# Shaping a minibinder against a Dabb family protein

The target was a Dabb family protein from Saccharopolyspora, or possibly one domain of it.

Target sequence: MKHRVHPQDGEVLMTLQHVVAFRFGNEPTDDQLAEMRAGIESLTTIGEARTIRFGPDLTGQRTRGYSHLLLMEFDDEQSLQRYQRDPVHQRFAAWIAAHDVTLLVFDYHLDDRTIIWPKD

The starting binder was a helical protein of 67 residues: SSSIVEEKLRELLRAAEEGNDPEEVRQALAELLEALSDDDFDRVREEIRERLKNSPFGGEILDYLFQ

In silico complex, binder last:
């Protein structure tokens, strides 16, 4: 008989990782960063993201001017799409567009094909 | 699908098709995004994708929609 494939203990978490890097056209003031943080906090009211993480790059030296990173985790693409069409998200996007902020957006699946577990 | 959304979309498309000025495009985009509802989102996205597929601004505009 063929060998059996045994399920591993612990289910691999199947999520979509949504990563946004921000590059300001001009160095942001403390007030502008506070507005941005408030906008990001408002994204929690949409209720789709499992986690939201936002913060500055540690050194600011190797990111080609991108200074801040937003990391969000969603159940799947449909959850991300509901988040993106939500008016709260669109108001945040409008603020970004109005304040000379350049984006880099990267999405990938966290699954058993992308997780690389350390070996003993 | 309000007449305000259609007006803002028309202005964005004009700015993107005519312009070398990224700031004008971003301001027009900000105004559209302020007016946009979830009912209009898919239609507006598709029109931007089709009308600006050969424009250097098309990809950037979509990045703001999908951030």
């Amino acid at each position: 008989m063929k060998h059996r494939v045994h399920p591993q203990d612990g289910e691999v978490l199947m999520t979509l990782q949504h990563v946004v890097a921000f590059r300001f056209g001009n160095e942001p003031t403390d007030d502008q960063l506070a507005e941005m943080r408030a906008g990001i906090e408002s994204l929690t009211t949409i209720g789709e993201a499992r986690t939201i993480r936002f913060g500055p790059d540690l050194t600011g030296q190797r990111t080609r001017g991108y200074s801040h990173l937003l990391l969000m985790e969603f159940d799947d693409e449909q959850s991300l799409q509901r988040y993106q069409r939500d008016p709260v998200h669109q108001r945040f996007a409008a603020w970004i567009a109005a304040h000379d902020v350049t984006l880099l957006v990267f999405d990938y699946h966290l699954d058993d094909r992308t997780i690389i577990w350390p070996k003993d | 699908s309000s007449s305000i959304v259609e007006e803002k979309l028309r202005e964005l498309l004009r700015a993107a098709e005519e312009g070398n000025d990224p700031e004008e495009v971003r301001q027009a985009l900000a105004e559209l995004l302020e007016a946009l509802s979830d009912d209009d989102f898919d239609r507006v996205r598709e029109e931007i994708r089709e009308r600006l597929k050969n424009s250097p601004f098309g990809g950037e505009i979509l990045d703001y929609l999908f951030q």

The site lay along a helical stretch of the target, roughly Q84 to A98, and the strands beside it. Target residues A93, A94, A97 and A98 formed a nonpolar face between the charges of R85 and D100, with a hydrophobic cluster including F92, I96 and L103 alongside. All structures and binding outcomes here were computational predictions, and none was measured.

Each step altered the working design, meaning the best one so far, and was judged against it.

## Step 1: L29I

The replacement L29I, in the binder's second helix, reduced predicted binding. Leucine had rested against target A97. The variant could not be placed reliably on the target, so no contacts were available to explain the loss. Leucine stayed.

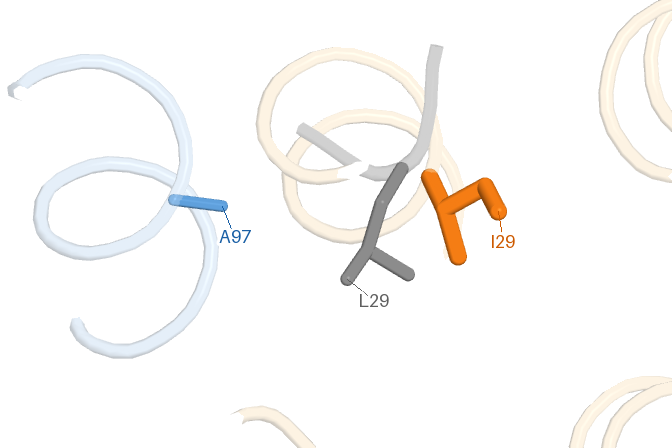
L29I near target A97, with the variant overlaid on the earlier pose, the old side chain gray, the new one orange and the target blue. Throughout, dashed lines are the polar contacts of just the one model drawn; a bond that most other predictions lack is treated as absent in the text.

## Step 2: L33Y

Predicted binding fell with L33Y, one turn further along. Leucine had covered target A93 and A94. An aromatic ring may have been too bulky there, although the variant's pose was uncertain. It was discarded.

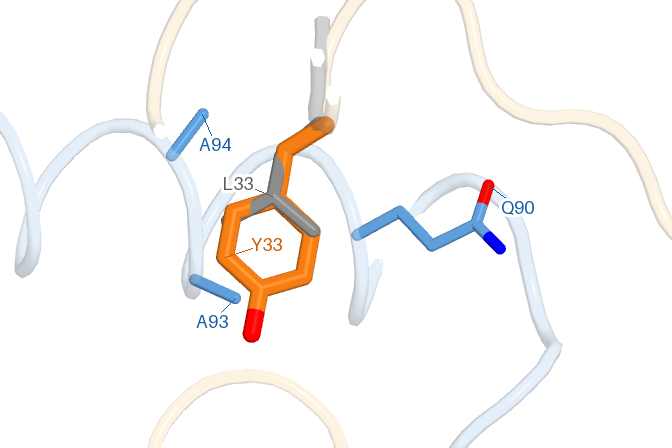
L33Y beside target Q90, A93 and A94.

## Step 3: A30M

A30M, on the same helix, reduced predicted binding. Alanine had sat against target A94, A97 and A98, where its small size probably let the helices approach closely. Methionine gave no dependable pose and was dropped.

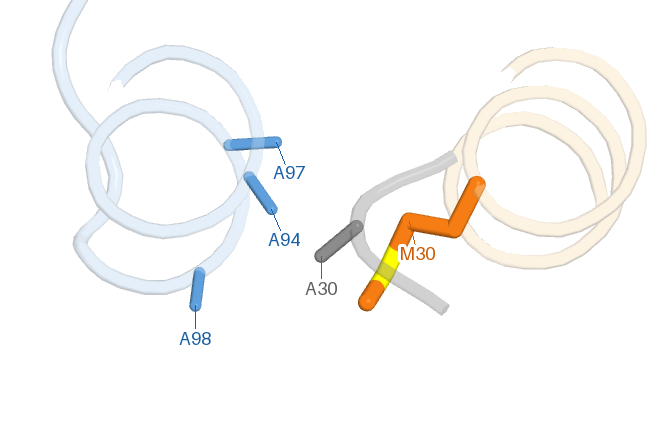
A30M facing target A94, A97 and A98.

## Step 4: D38E

D38E, in the binder's third helix, improved predicted binding. Aspartate had leaned on target R85, and the longer glutamate reached P87 as well. That added packing may have outweighed two new approaches between like charges, binder E38 near target D86 and binder R45 near target R85. E38 entered the working design.

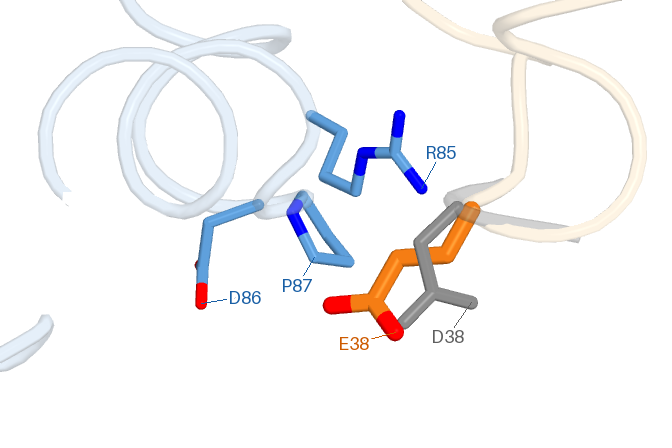
D38E with target R85, D86 and P87.

## Step 5: Q67M

At the binder's C-terminus, Q67M greatly improved predicted binding. Glutamine had lain among target V20, F92, A93, I96 and L103, with a backbone hydrogen bond to H89. Methionine exchanged V20 for target F22, kept the rest and added a backbone hydrogen bond to target H18.

Burying a polar amide among hydrophobic groups is costly, so the flexible, nonpolar methionine probably suited this pocket better. M67 was carried forward.

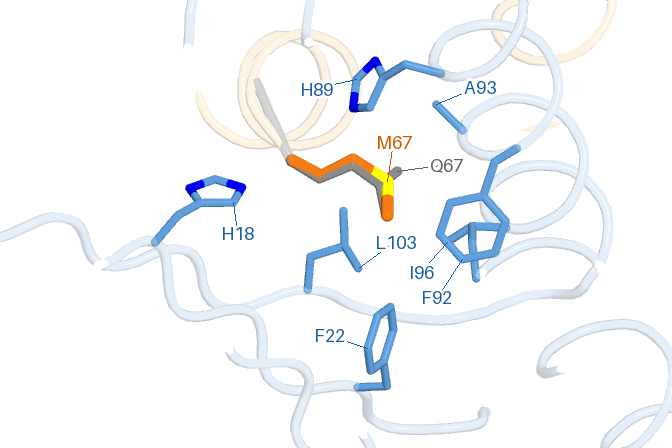
Q67M among target H18, F22, H89, F92, A93, I96 and L103.

## Step 6: M67L

M67L reduced predicted binding. Leucine met all of methionine's packing partners and target V20 too, but lost the backbone hydrogen bond to target H18. Hydrophobicity alone seemed insufficient, and the branched side chain may have seated the terminus less well. Methionine was retained.

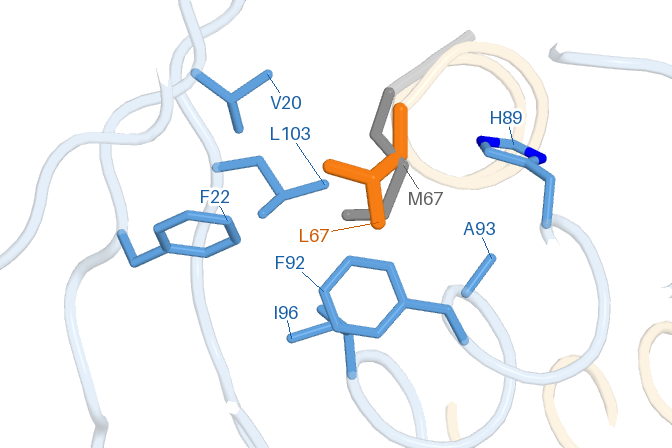
M67L among target V20, F22, H89, F92, A93, I96 and L103.

## Step 7: E34L

With E34L in the second helix, predicted binding dropped sharply. Glutamate had lain against target A94, seemingly a reasonable neighbour for leucine. No reliable pose emerged, leaving the loss unexplained, and E34 remained.

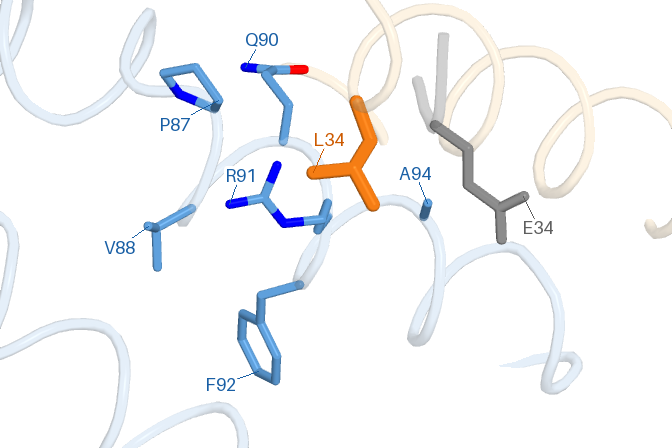
E34L overlaid on the earlier pose, near target P87, V88, Q90, R91, F92 and A94.

## Step 8: F41E

F41E, in the third helix, greatly reduced predicted binding. The ring had spanned target Q84, R85 and Q90, whereas glutamate met only R85. Binder L29 also lost its packing against target A97, and binder M67 its bond to target H18. A charge complementary to R85 apparently could not substitute for a broad aromatic surface, and F41 stayed.

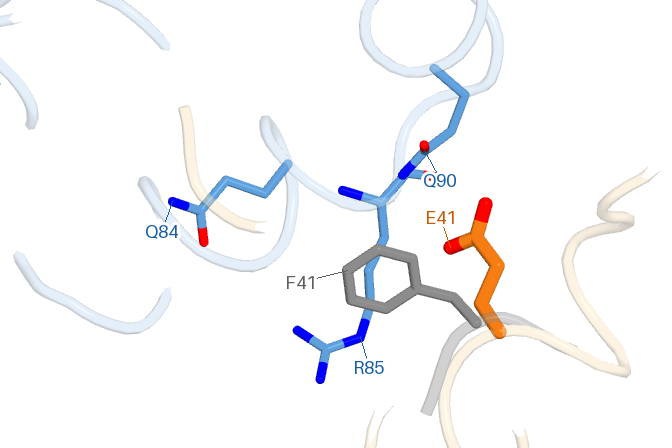
F41E against target Q84, R85 and Q90.

## Step 9: P22R and R26M

Together, P22R and R26M in the second helix improved predicted binding. The salt bridge to target D100 passed from binder position 26 to position 22, where proline had made no lasting contact. The new M26 only grazed target A97. The relocated charge, the methionine or the removal of proline could each have helped, but neither replacement was tried alone. Both joined the working design.

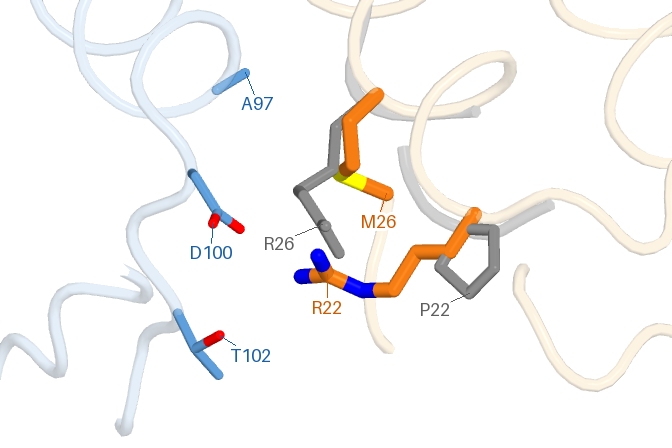
P22R and R26M near target A97, D100 and T102.

## Step 10: A30Y

A30Y strongly reduced predicted binding. Tyrosine kept target A94 and A98 but lost A97. Elsewhere, binder D63 settled against target L103, and binder F66 lost its packing with target Q84. As with methionine, the likely difficulty was bulk between closely spaced helices. Alanine was kept.

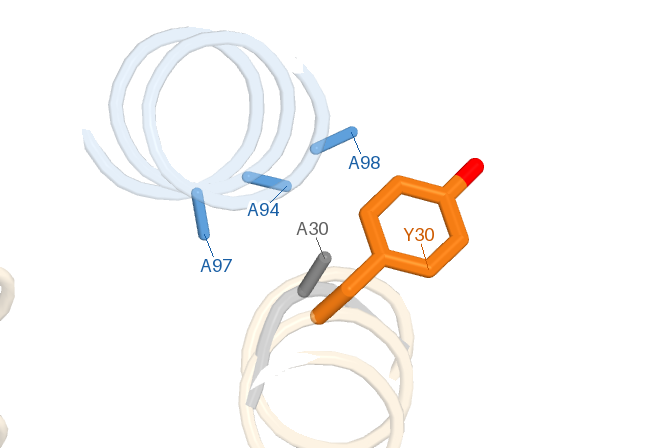
A30Y facing target A94, A97 and A98.

## Step 11: L65F

Predicted binding was essentially unchanged by L65F in the fourth helix. Leucine had brushed target Q84, H89 and Q90, and phenylalanine brushed only Q84 and H89. Binder D63 and F66 changed contacts as in the preceding step, suggesting that those shifts alone had not caused that loss. The replacement was not adopted.

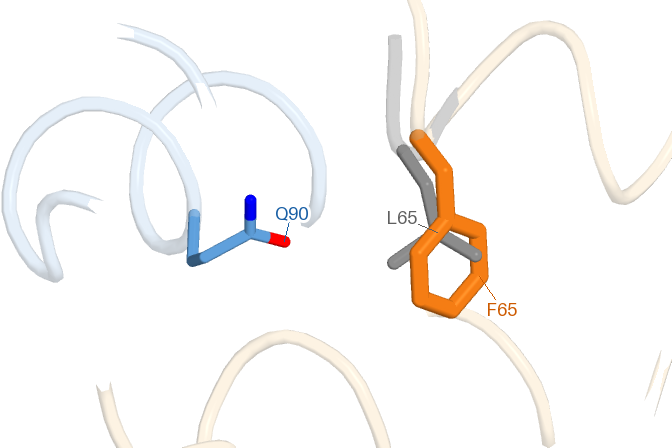
L65F near target Q90.

## Step 12: M26I

M26I greatly reduced predicted binding. Isoleucine pressed more fully on target A97 than methionine had, but binder L29 and A30 both lost their packing there, and A30 also lost target A94. The stiffer, β-branched side chain may have gained its contact by displacing its neighbours. M26 stayed.

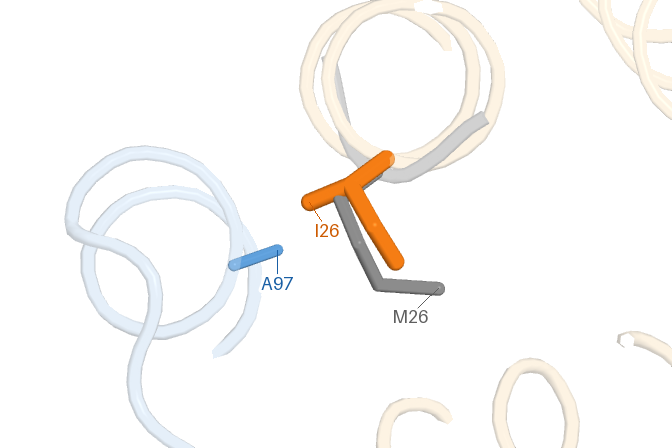
M26I beside target A97.

## Step 13: E34Q and D63L

The pair E34Q and D63L left predicted binding about the same. Binder E34 by now only skimmed target R91 and A94, while Q34 made a backbone hydrogen bond to R91. In the fourth helix, leucine turned aspartate's glancing contact with target L103 and V105 into real packing. These added contacts brought no clear net benefit, and neither replacement was kept.

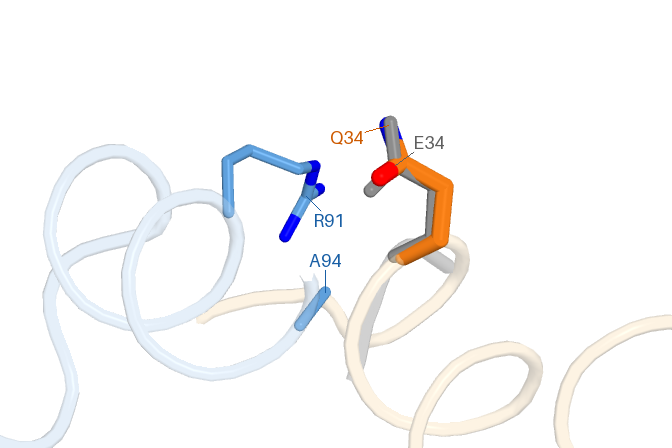
E34Q with target R91 and A94.

## Step 14: L29I

Tried on the updated working design, L29I sharply reduced predicted binding. Isoleucine scarcely reached target A97, which leucine had covered. Binder F66 lost its packing with target Q84, and binder M67 its bond to target H18. Binder E38 moved toward target D86 and P87, and binder D63 onto target L103. Branching nearer the backbone may have shortened the reach enough to reseat the binder. Leucine again stayed.

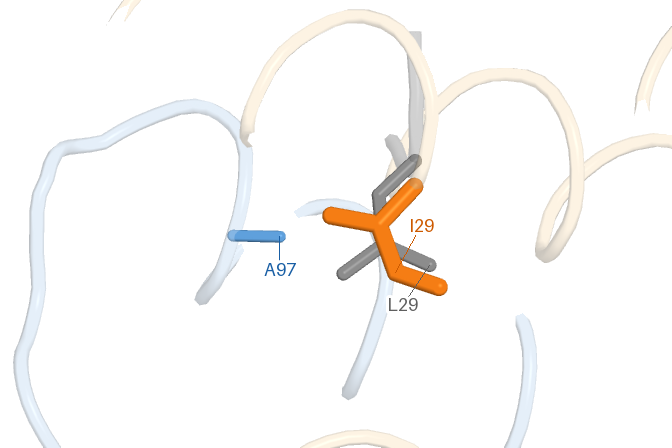
L29I beside target A97.

## Step 15: Y64S

Y64S, in the fourth helix, lowered predicted binding. Tyrosine had lain across target I96, A97 and L103 and hydrogen-bonded to the backbone of V101. Serine made only faint contact with target H89, A93 and L103, presumably lacking both the ring's surface and the reach to deliver its hydroxyl. Y64 was retained.

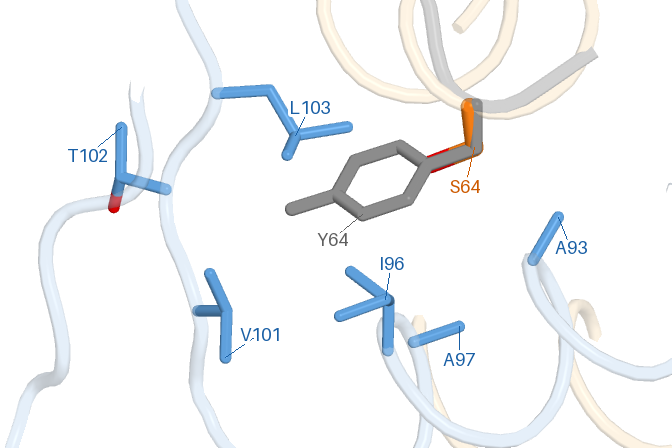
Y64S with target A93, I96, A97, V101, T102 and L103.

## Step 16: E60L

E60L, in the same helix, made no appreciable difference to predicted binding. Glutamate had just reached target T102, and leucine found no steady partner. Binder R22 lost its salt bridge to target D100, and binder A30 its packing with target A94, suggesting that neither contact was indispensable. The working design kept E60.

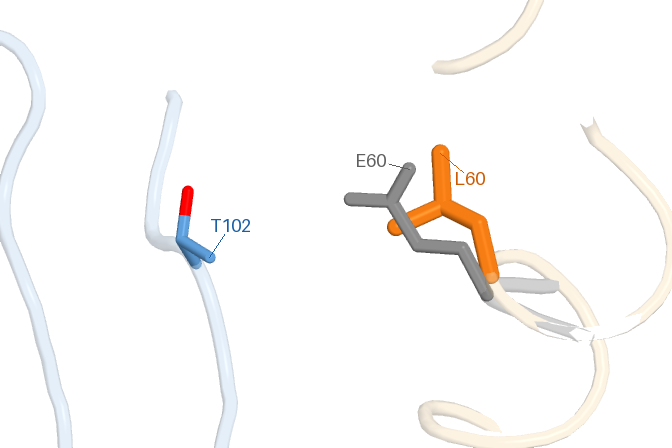
E60L near target T102.

## Step 17: L33V

Predicted binding fell steeply with L33V. Valine still met target Q90, A93 and A94, as leucine had. The losses lay elsewhere: binder L36 and F66 gave up packing with target Q90 and Q84, respectively, and binder M67 lost its bond to target H18. The shorter side chain may have tilted the binder, and it was not kept.

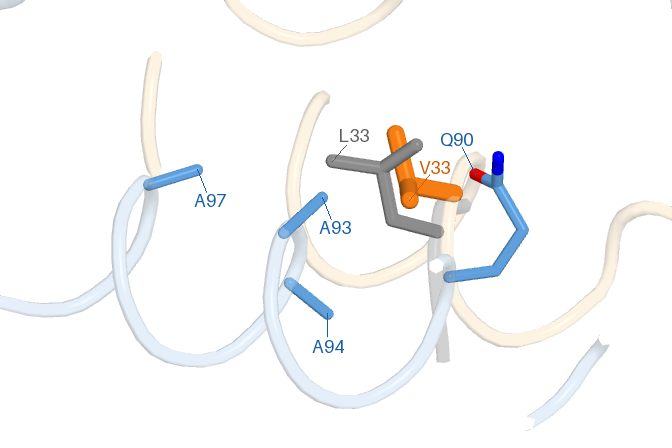
L33V against target Q90, A93, A94 and A97.

## The resulting design

The best design carried P22R, R26M, D38E and Q67M. Its predicted binding was greatly improved over the start, and its interface was modelled with confidence.

Final sequence: SSSIVEEKLRELLRAAEEGNDREEVMQALAELLEALSEDDFDRVREEIRERLKNSPFGGEILDYLFM

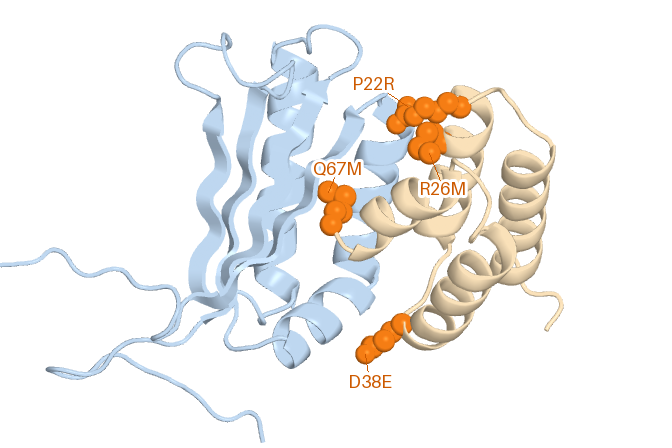
The final complex, with the target pale blue, the binder pale orange and the side chains that differ from the start as orange spheres.

## What this target wants from a binder

The predictions favored a flexible, nonpolar methionine at binder position 67, over glutamine or leucine, in the pocket around target F22, F92, I96 and L103. They also favored aromatic rings at binder F41, across target Q84, R85 and Q90, and at binder Y64, whose hydroxyl could reach the backbone of target V101.

Against the target's alanine face, the preferred pattern was a small binder A30 between leucines at 29 and 33. Bulk at 30, tyrosine at 33 and β-branching at 26, 29 or 33 all reduced predicted binding, as did leucine in place of the polar E34.

At the edges, the predictions favored glutamate over aspartate at binder position 38, beside the salt bridge from binder D42 to target R85. They also favored binder R22 and M26 as a pair near target D100 and A97. Hydrophobic replacements at binder positions 60, 65 and 63, the last tried only with E34Q, offered no predicted gain.